The surface this antibody Fv covers is a helical face of a homeodomain-like domain-containing protein from Actinomycetes, together with the end of that protein's chain. It mixes small hydrophobic side chains with acidic and basic ones.

The target sequence: MSDADLSARIRSADPAVGLRAVGALHRLAEQVEAVHVELARAEGWSWEQIGDALGVSRQSIHAKYGKGR

The starting design: VH: QVQLEQSGAEVKKPGSSVKVSCKASGPISGFLVISWVRQAPGQGLEWMGRIITVKGKTNYAQKFQGRVTFTADKSTATSYMELRSLKSEDTAVYYCARFYFDPDGTPVAVWGLGTTVTVSS VL: DIVMTQSPLSLPVIPGEPASISCRSSQSLLDSDGDNALDWYLQKPGQSPQLLIYLASNRASGVPDRFSGSGSGTDFTLTISRVEAEDVGVYYCLQHLQFSSPTFGGGTKLEIK

Structure prediction before any mutation:
């Protein structure tokens, strides 16, 4: 799915199209996040530094990656 | 899921070098950090080092510093481990491994099948 | 480097009985986030290692609940509540407190009596 294609879907007047686009955005964000969390940890970043970069609390990011499910 | 394919077995003479390849396949997001671990016959696992492939940044275990070089080719998703000045005690199975997070944040470990390197005169 | 010491070196077990494997580190593995940077791996005969337990006590995906990890700081235990034939192999602990210098324990060979 291209960036232009996704952009058009988020502006759709059809809520079914729009909500599916929101789902795709969430999956993409999680994928990109996991990749950059791996990189940051490999470079010695703390969970606090990762949280600050993502705009979330240390507790929130640590709960997702540090404790498993 | 990421899969790691390693090059075939090698027989080498003392003093020579060996270069083992590790190709990542599957989700492209999983080719960022490659670790190398070896296991001599009848012995335990020994961490050799790692490479952050996108930066070419490496960390080598002190034991191998100066003798090992990791490289990566991003276009083919392949990492390489070169060990120089081989000795008989370098006879081992050499593994590449990925330790990463899936999109849910769950740790995943994937190992190659290993490459047997035999050093004999 | 952080030295990891496993015991016992060899552990013969009767199927259906419990087993415990110990791992001790030369310094605390407790990080600033309260996690113990200690994983457990199993290497079955002829296979690559597979992850069993991460951060001392969390089971990896697909690992049966008869496997559990415990401990903190410098003393860690892997417990198998009821050993099965497919559990044979060599168990390794791995510390990754410092990402640039992880180290493995020497291994514990679990075998059927």
């Amino acid at each position: 799915m291209s960036d232009a294609d996704l952009s058009a879907r988020i502006r759709s007047a059809d809520p079914a199209v729009g909500l599916r686009a929101v789902g795709a955005l969430h999956r993409l964000a999680e994928q990109v996040e996991a990749v950059h969390v791996e990189l940051a940890r490999a470079e010695g970043w703390s969970w606090e530094q990762i949280g600050d970069a993502l705009g979330v609390s240390r507790q929130s990011i640590h709960a997702k990656y540090g404790k498993g499910r | 899921q990421v899969q790691l394919e390693q090059s075939g077995a090698e027989v080498k003479k003392p003093g020579s070098s060996v270069k083992v390849s590790c190709k990542a396949s599957g989700p492209i997001s999983g080719f960022l950090v490659i670790s190398w671990v070896r296991q001599a016959p009848g012995q335990g696992l020994e961490w050799m080092g790692r490479i952050i492939t996108v930066k070419g940044k490496t960390n080598y275990a002190q034991k191998f510093q100066g003798r090992v070089t990791f490289t990566a080719d991003k276009s083919t998703a392949t990492s390489y481990m070169e060990l120089r000045s081989l000795k008989s005690e370098d006879t081992a199975v050499y593994y590449c491994a990925r330790f990463y997070f899936d999109p849910d944040g769950t740790p995943v470990a994937v190992w190659g099948l290993g490459t047997t390197v035999t050093v004999s005169s | 480097d952080i030295v990891m010491t496993q015991s016992p070196l060899s552990l013969p077990v009767i199927p259906g009985e419990p087993a415990s494997i110990s791992c001790r580190s030369s310094q605390s593995l407790l990080d600033s986030d309260g996690d113990n940077a200690l994983d457990w791996y199993l290497q079955k005969p002829g296979q690559s290692p597979q992850l069993l337990i991460y951060l001392a006590s969390n089971r990896a995906s697909g690992v049966p609940d008869r496997f559990s990890g415990s401990g903190s700081g410098t003393d860690f235990t892997l417990t198998i509540s009821r050993v099965e034939a497919e559990d044979v192999g060599v168990y390794y602990c791995l510390q990754h407190l410092q990402f640039s210098s992880p180290t493995f324990g020497g291994g514990t060979k679990l075998e059927i009596k």

Binder residues carry H: or L: for the heavy or light chain, target residues have no prefix, and numbering is sequential along each chain. Every structure here is a computer model, and every binding outcome is a prediction drawn from such models. Each step is compared with the best design so far, which we call the reference.

We begin with H:I28F, H:D102L and L:H96F, which together are predicted to be advantageous. In CDR-H1, the isoleucine makes no steady contact, whereas H:F28 lies against Q31, V32 and V35, a largely hydrophobic patch that suits an aromatic ring. H:L102 only grazes A34 and Y65, L:F96 has no steady partner, and an unfavorable approach of H:D104 to E30 disappears. The new packing may explain the gain, though no substitution is tested alone. All three enter the reference.

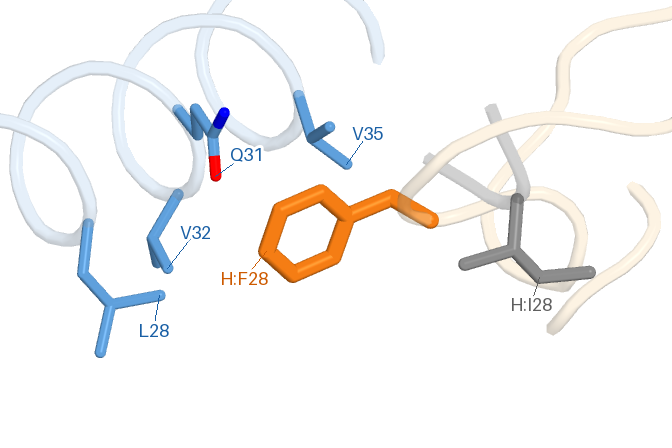
H:I28F beside L28, Q31, V32 and V35, with the old side chain gray, the new one orange and the target's residues blue. Here and below, any dashes link polar atoms that lie close in one sampled model; the text follows the consensus of the predictions, so the two can differ.

Next come H:F28Q, H:V33K and H:I52K, a set predicted to be damaging. The model cannot place this variant with confidence, so we know only the old contacts: H:F28 on its patch, H:V33 on E38 and A42, and H:I52 on A42 and E43. Long polar side chains may fit these packing sites poorly, even with glutamates nearby. The reference stands.

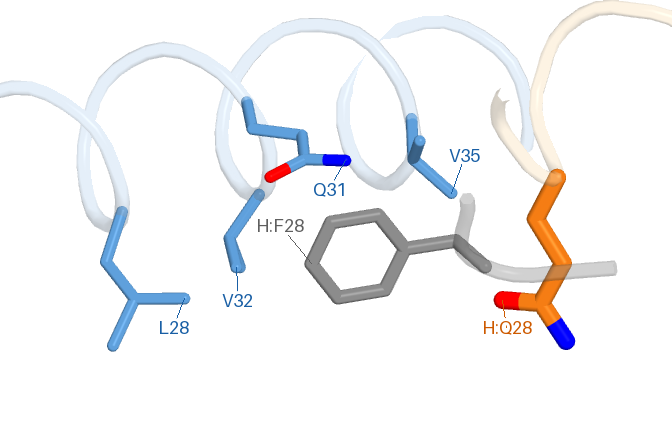
H:F28Q with target residues L28, Q31, V32 and V35.

Pairing H:L32N with L:L55V is predicted to be advantageous. H:N32 in CDR-H1 brushes E38, as the leucine did, and also L39. In CDR-L2, firm packing on G66 becomes a light touch. These small shifts do not explain the gain, but both substitutions are carried forward.

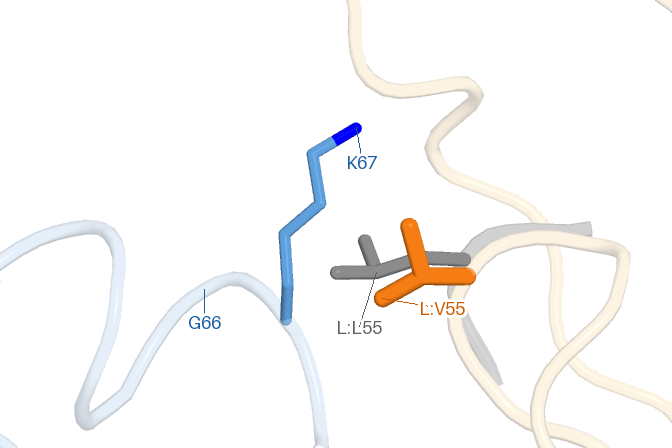
L:L55V near G66 and K67.

On its own, H:G105M in CDR-H3 is predicted to be damaging. The glycine skims K64 and Y65, while methionine packs on both and on E30 and E33. Further contacts form elsewhere, yet H:V33, H:R50 and H:P103 lose their packing on E38, A42 and E30, respectively. The added bulk probably shifts the binder's seating, and we keep the glycine.

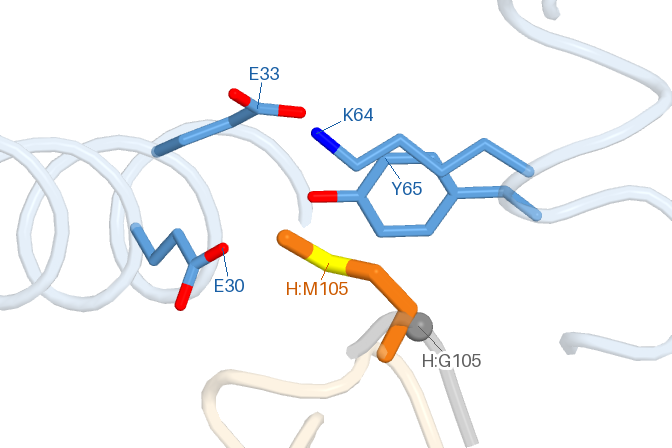
H:G105M among E30, E33, K64 and Y65.

For L:F99H in CDR-L3, the prediction is that it is tolerated, with no real change. The phenylalanine rests on A42 and the histidine on G44, so this site seems to accept a more polar ring. The reference keeps phenylalanine.

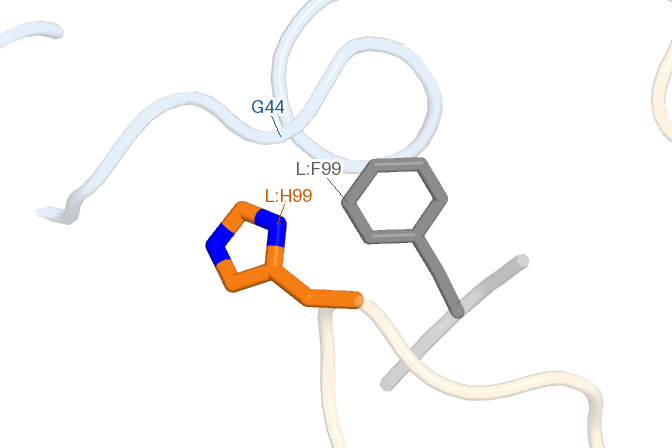
L:F99H beside G44, with the old binder laid onto the new pose.

The following step combines H:F31W, H:G105E and L:V55D and is predicted to be severely damaging. No reliable pose emerges. In the reference, H:F31 packs on V35, and the other two positions sit lightly against the stretch from K64 to G66. A larger ring or new charges could crowd these sites, but we cannot say which matters. None is kept.

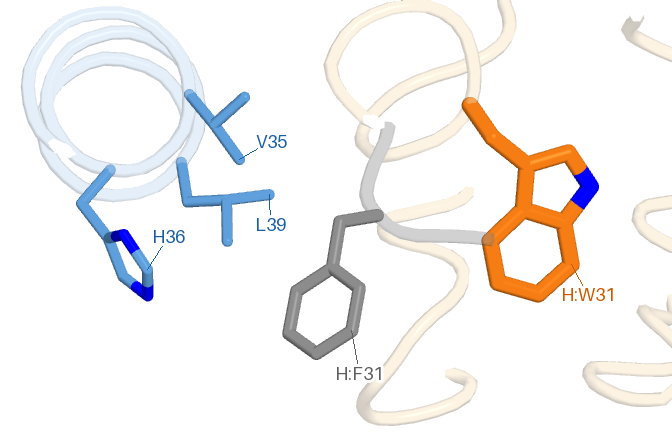
H:F31W near V35, H36 and L39, with the variant laid onto the earlier design's pose.

H:D104V, L:D33R and L:D35Y are also predicted to be severely damaging, and their pose is uncertain. H:D104 only skims K64, but the CDR-L1 aspartates have definite roles. L:D33 forms a salt bridge with R58 and packs on W47 and H62, while L:D35 hydrogen-bonds to H62. Putting arginine opposite R58 plausibly turns attraction into repulsion. The reference is unchanged.

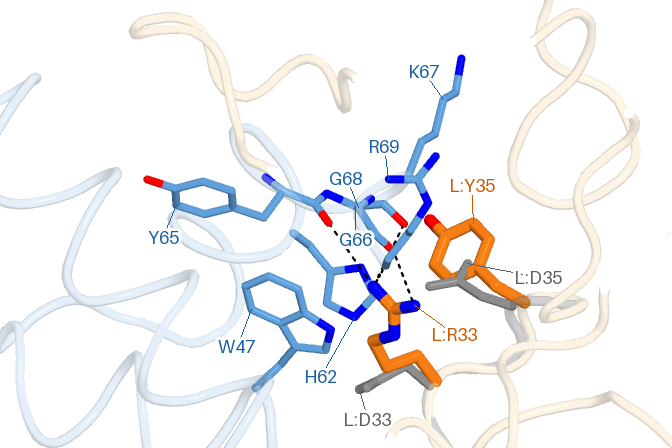
L:D33R and L:D35Y with W47, H62 and Y65 through R69.

Now take L:D33G alone, which is predicted to be damaging. Glycine gives up the R58 salt bridge and the packing on W47 and H62, and new CDR-H3 contacts with G68 and R69 evidently do not compensate. This is direct support for the aspartate, which stays.

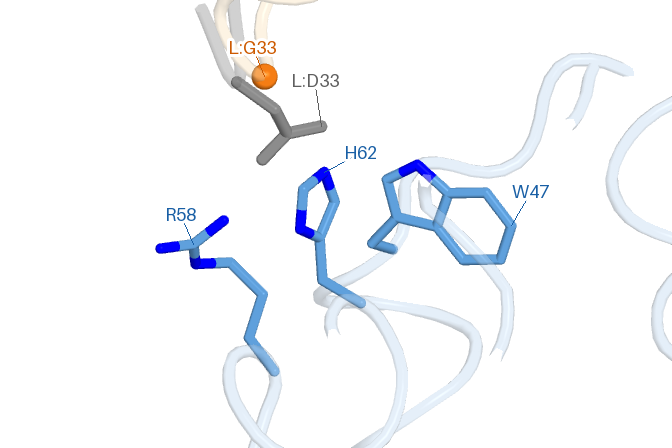
L:D33G facing W47, R58 and H62.

With H:G105E and L:F99Y, the predicted effect is severely damaging. The old residues touch K64 and Y65 lightly and pack on A42, respectively, and the new ones cannot be placed reliably. Suspicion falls on H:105, since every variant replacing that glycine has fared worse, although the tyrosine may contribute. Both are set aside.

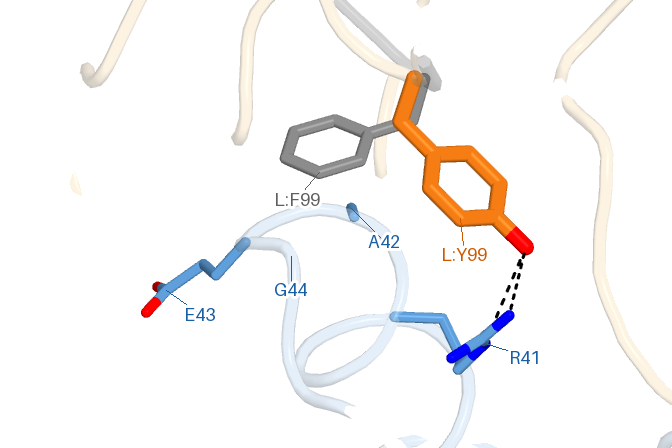
L:F99Y beside R41, A42, E43 and G44.

Then we have H:F31L, H:I52V and L:D33S, predicted to be damaging as a group. Leucine still packs on V35, but the shorter H:V52 exchanges packing on A42 and E43 for glancing contact with L39 and E43. Serine loses the R58 salt bridge, echoing the glycine result. Meanwhile H:K57 takes over the E43 salt bridge from H:K55, and H:V33 stops packing on E38. We stay with the reference.

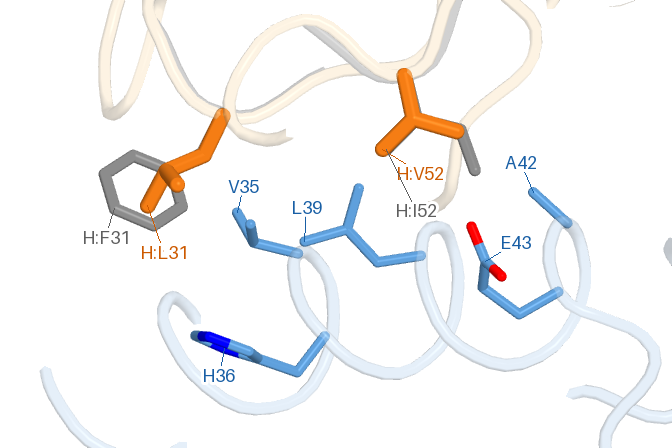
H:F31L and H:I52V with V35, H36, L39, A42 and E43.

A single framework substitution, L:Y54L, is predicted to be advantageous. The tyrosine has no steady contact in the reference, and leucine just reaches K67 and G68. Elsewhere, H:K57 pairs with E43, H:F99 packs on R69 and H:F101 on G68, while L:D33 stops packing on H62. The smaller side chain may let the target's tail settle, but the same new contacts also appear in a weaker variant, so they are not a full explanation. This becomes the reference.

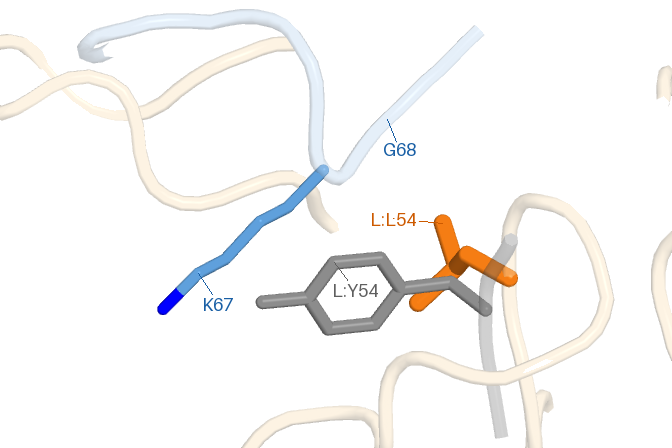
L:Y54L next to K67 and G68.

Replacing two arginines, through H:R50I and H:R98H, is predicted to be damaging. H:R50 in CDR-H2 hydrogen-bonds to the backbone of A42, and H:R98 in CDR-H3 forms a salt bridge with E38. Their shorter replacements hardly reach those partners. H:N32 gains a hydrogen bond to E38, but H:F28 slips off V32 and V35, and H:K57 loses E43. Reach and charge both seem to matter, and the arginines remain.

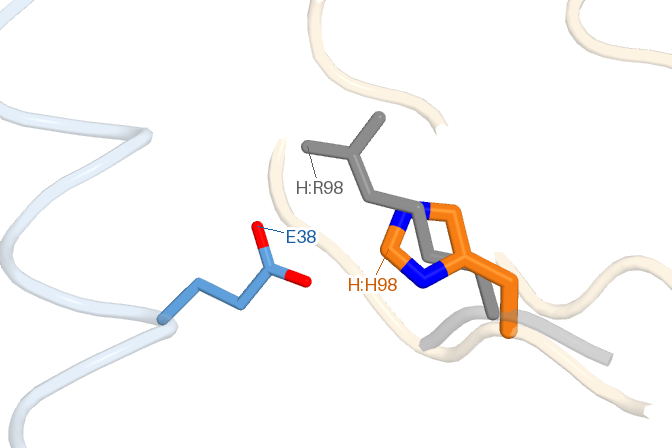
H:R98H opposite E38.

The combination of H:N32R, L:F96H and L:F99Q is predicted to be tolerated, leaving things about level. H:R32 only grazes E38, without a salt bridge. In CDR-L3, L:F96 by now packs on R69, and histidine does likewise. L:Q99 also keeps R69, while trading R41 for A42. These positions look permissive, and the reference holds.

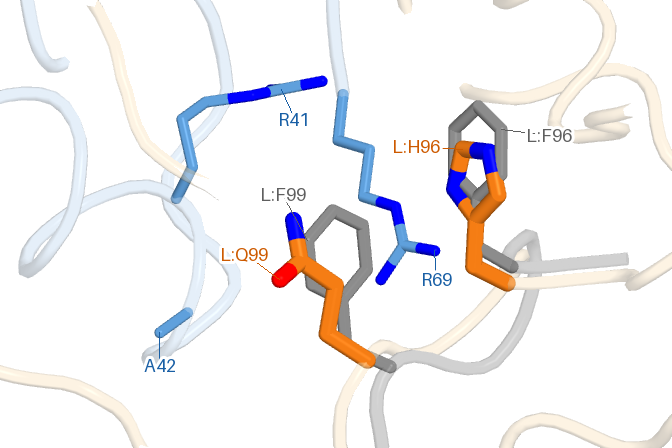
L:F99Q and L:F96H with R41, A42 and R69.

Together, H:V54A and H:F101I are predicted to be damaging. Alanine loses a faint contact with L39. Isoleucine keeps the ring's contacts with V37, E38 and Y65, gaining A34 but losing G68, and H:V33 loses its backbone hydrogen bond to E38 and its packing on E38 and A42. The flat ring may help seat the neighboring loop, though its role is not isolated. Neither substitution is adopted.

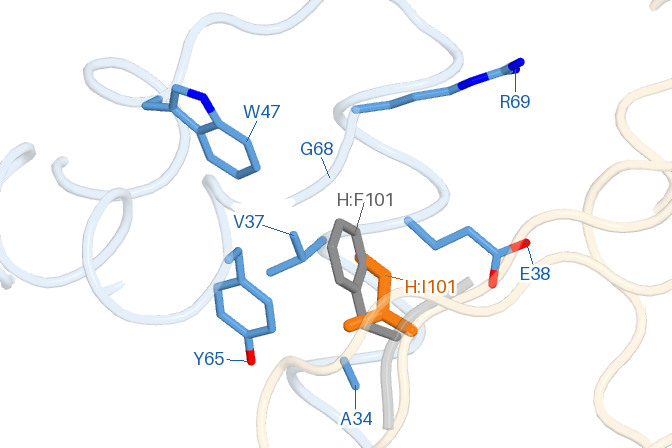
H:F101I among A34, V37, E38, W47, Y65, G68 and R69.

For H:V33H, H:R98Y and L:D33Y, the prediction is severely damaging, with no dependable pose. Rings replace the valine that fits against E38 and A42 and the residues that form salt bridges with E38 and R58. Crowding and lost charge pairing are both plausible causes. The reference is retained.

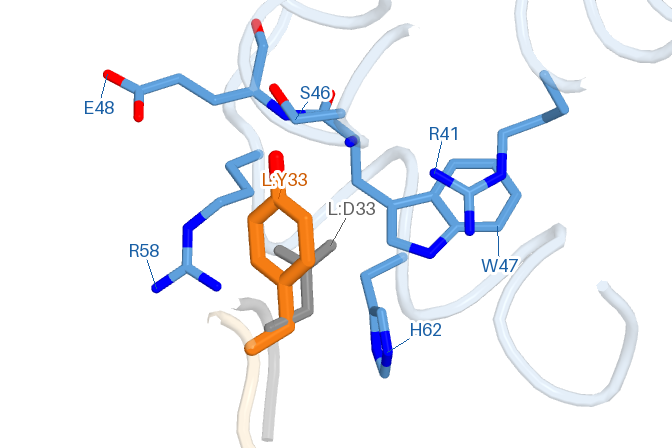
L:D33Y near R41, S46, W47, E48, R58 and H62, with the variant laid onto the earlier design's pose.

The best design overall therefore carries H:I28F, H:L32N, H:D102L, L:Y54L, L:L55V and L:H96F. Its interface is modeled with confidence, and it is predicted to bind far better than the start.

Its sequence: VH: QVQLEQSGAEVKKPGSSVKVSCKASGPFSGFNVISWVRQAPGQGLEWMGRIITVKGKTNYAQKFQGRVTFTADKSTATSYMELRSLKSEDTAVYYCARFYFLPDGTPVAVWGLGTTVTVSS VL: DIVMTQSPLSLPVIPGEPASISCRSSQSLLDSDGDNALDWYLQKPGQSPQLLILVASNRASGVPDRFSGSGSGTDFTLTISRVEAEDVGVYYCLQFLQFSSPTFGGGTKLEIK

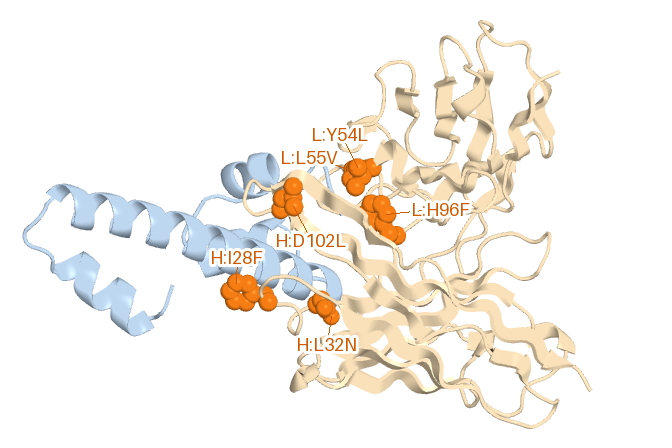
The whole final complex, with the target pale blue, the binder pale orange and the side chains that differ from the start shown as orange spheres.

So what does this target want? Along its helical face, the predictions favor hydrophobic packing: phenylalanine at H:28 over V32 and V35, phenylalanine at H:101 against V37 and Y65, and valine at H:33 and isoleucine at H:52 around A42. They favor matched charges, with H:R98 at E38, CDR-H2 lysines at E43 and, best supported, L:D33 at R58. H:R50 and L:D35 supply hydrogen bonds to the A42 backbone and to H62. Near the tail, the models prefer leucine to tyrosine at L:54 and glycine at H:105, while H:32, L:96 and L:99 allow some variety. They argue against losing the L:33 aspartate, adding a side chain at H:105, or putting long charged residues into the packing sites, though that last lesson, like several here, rests on substitutions made in groups.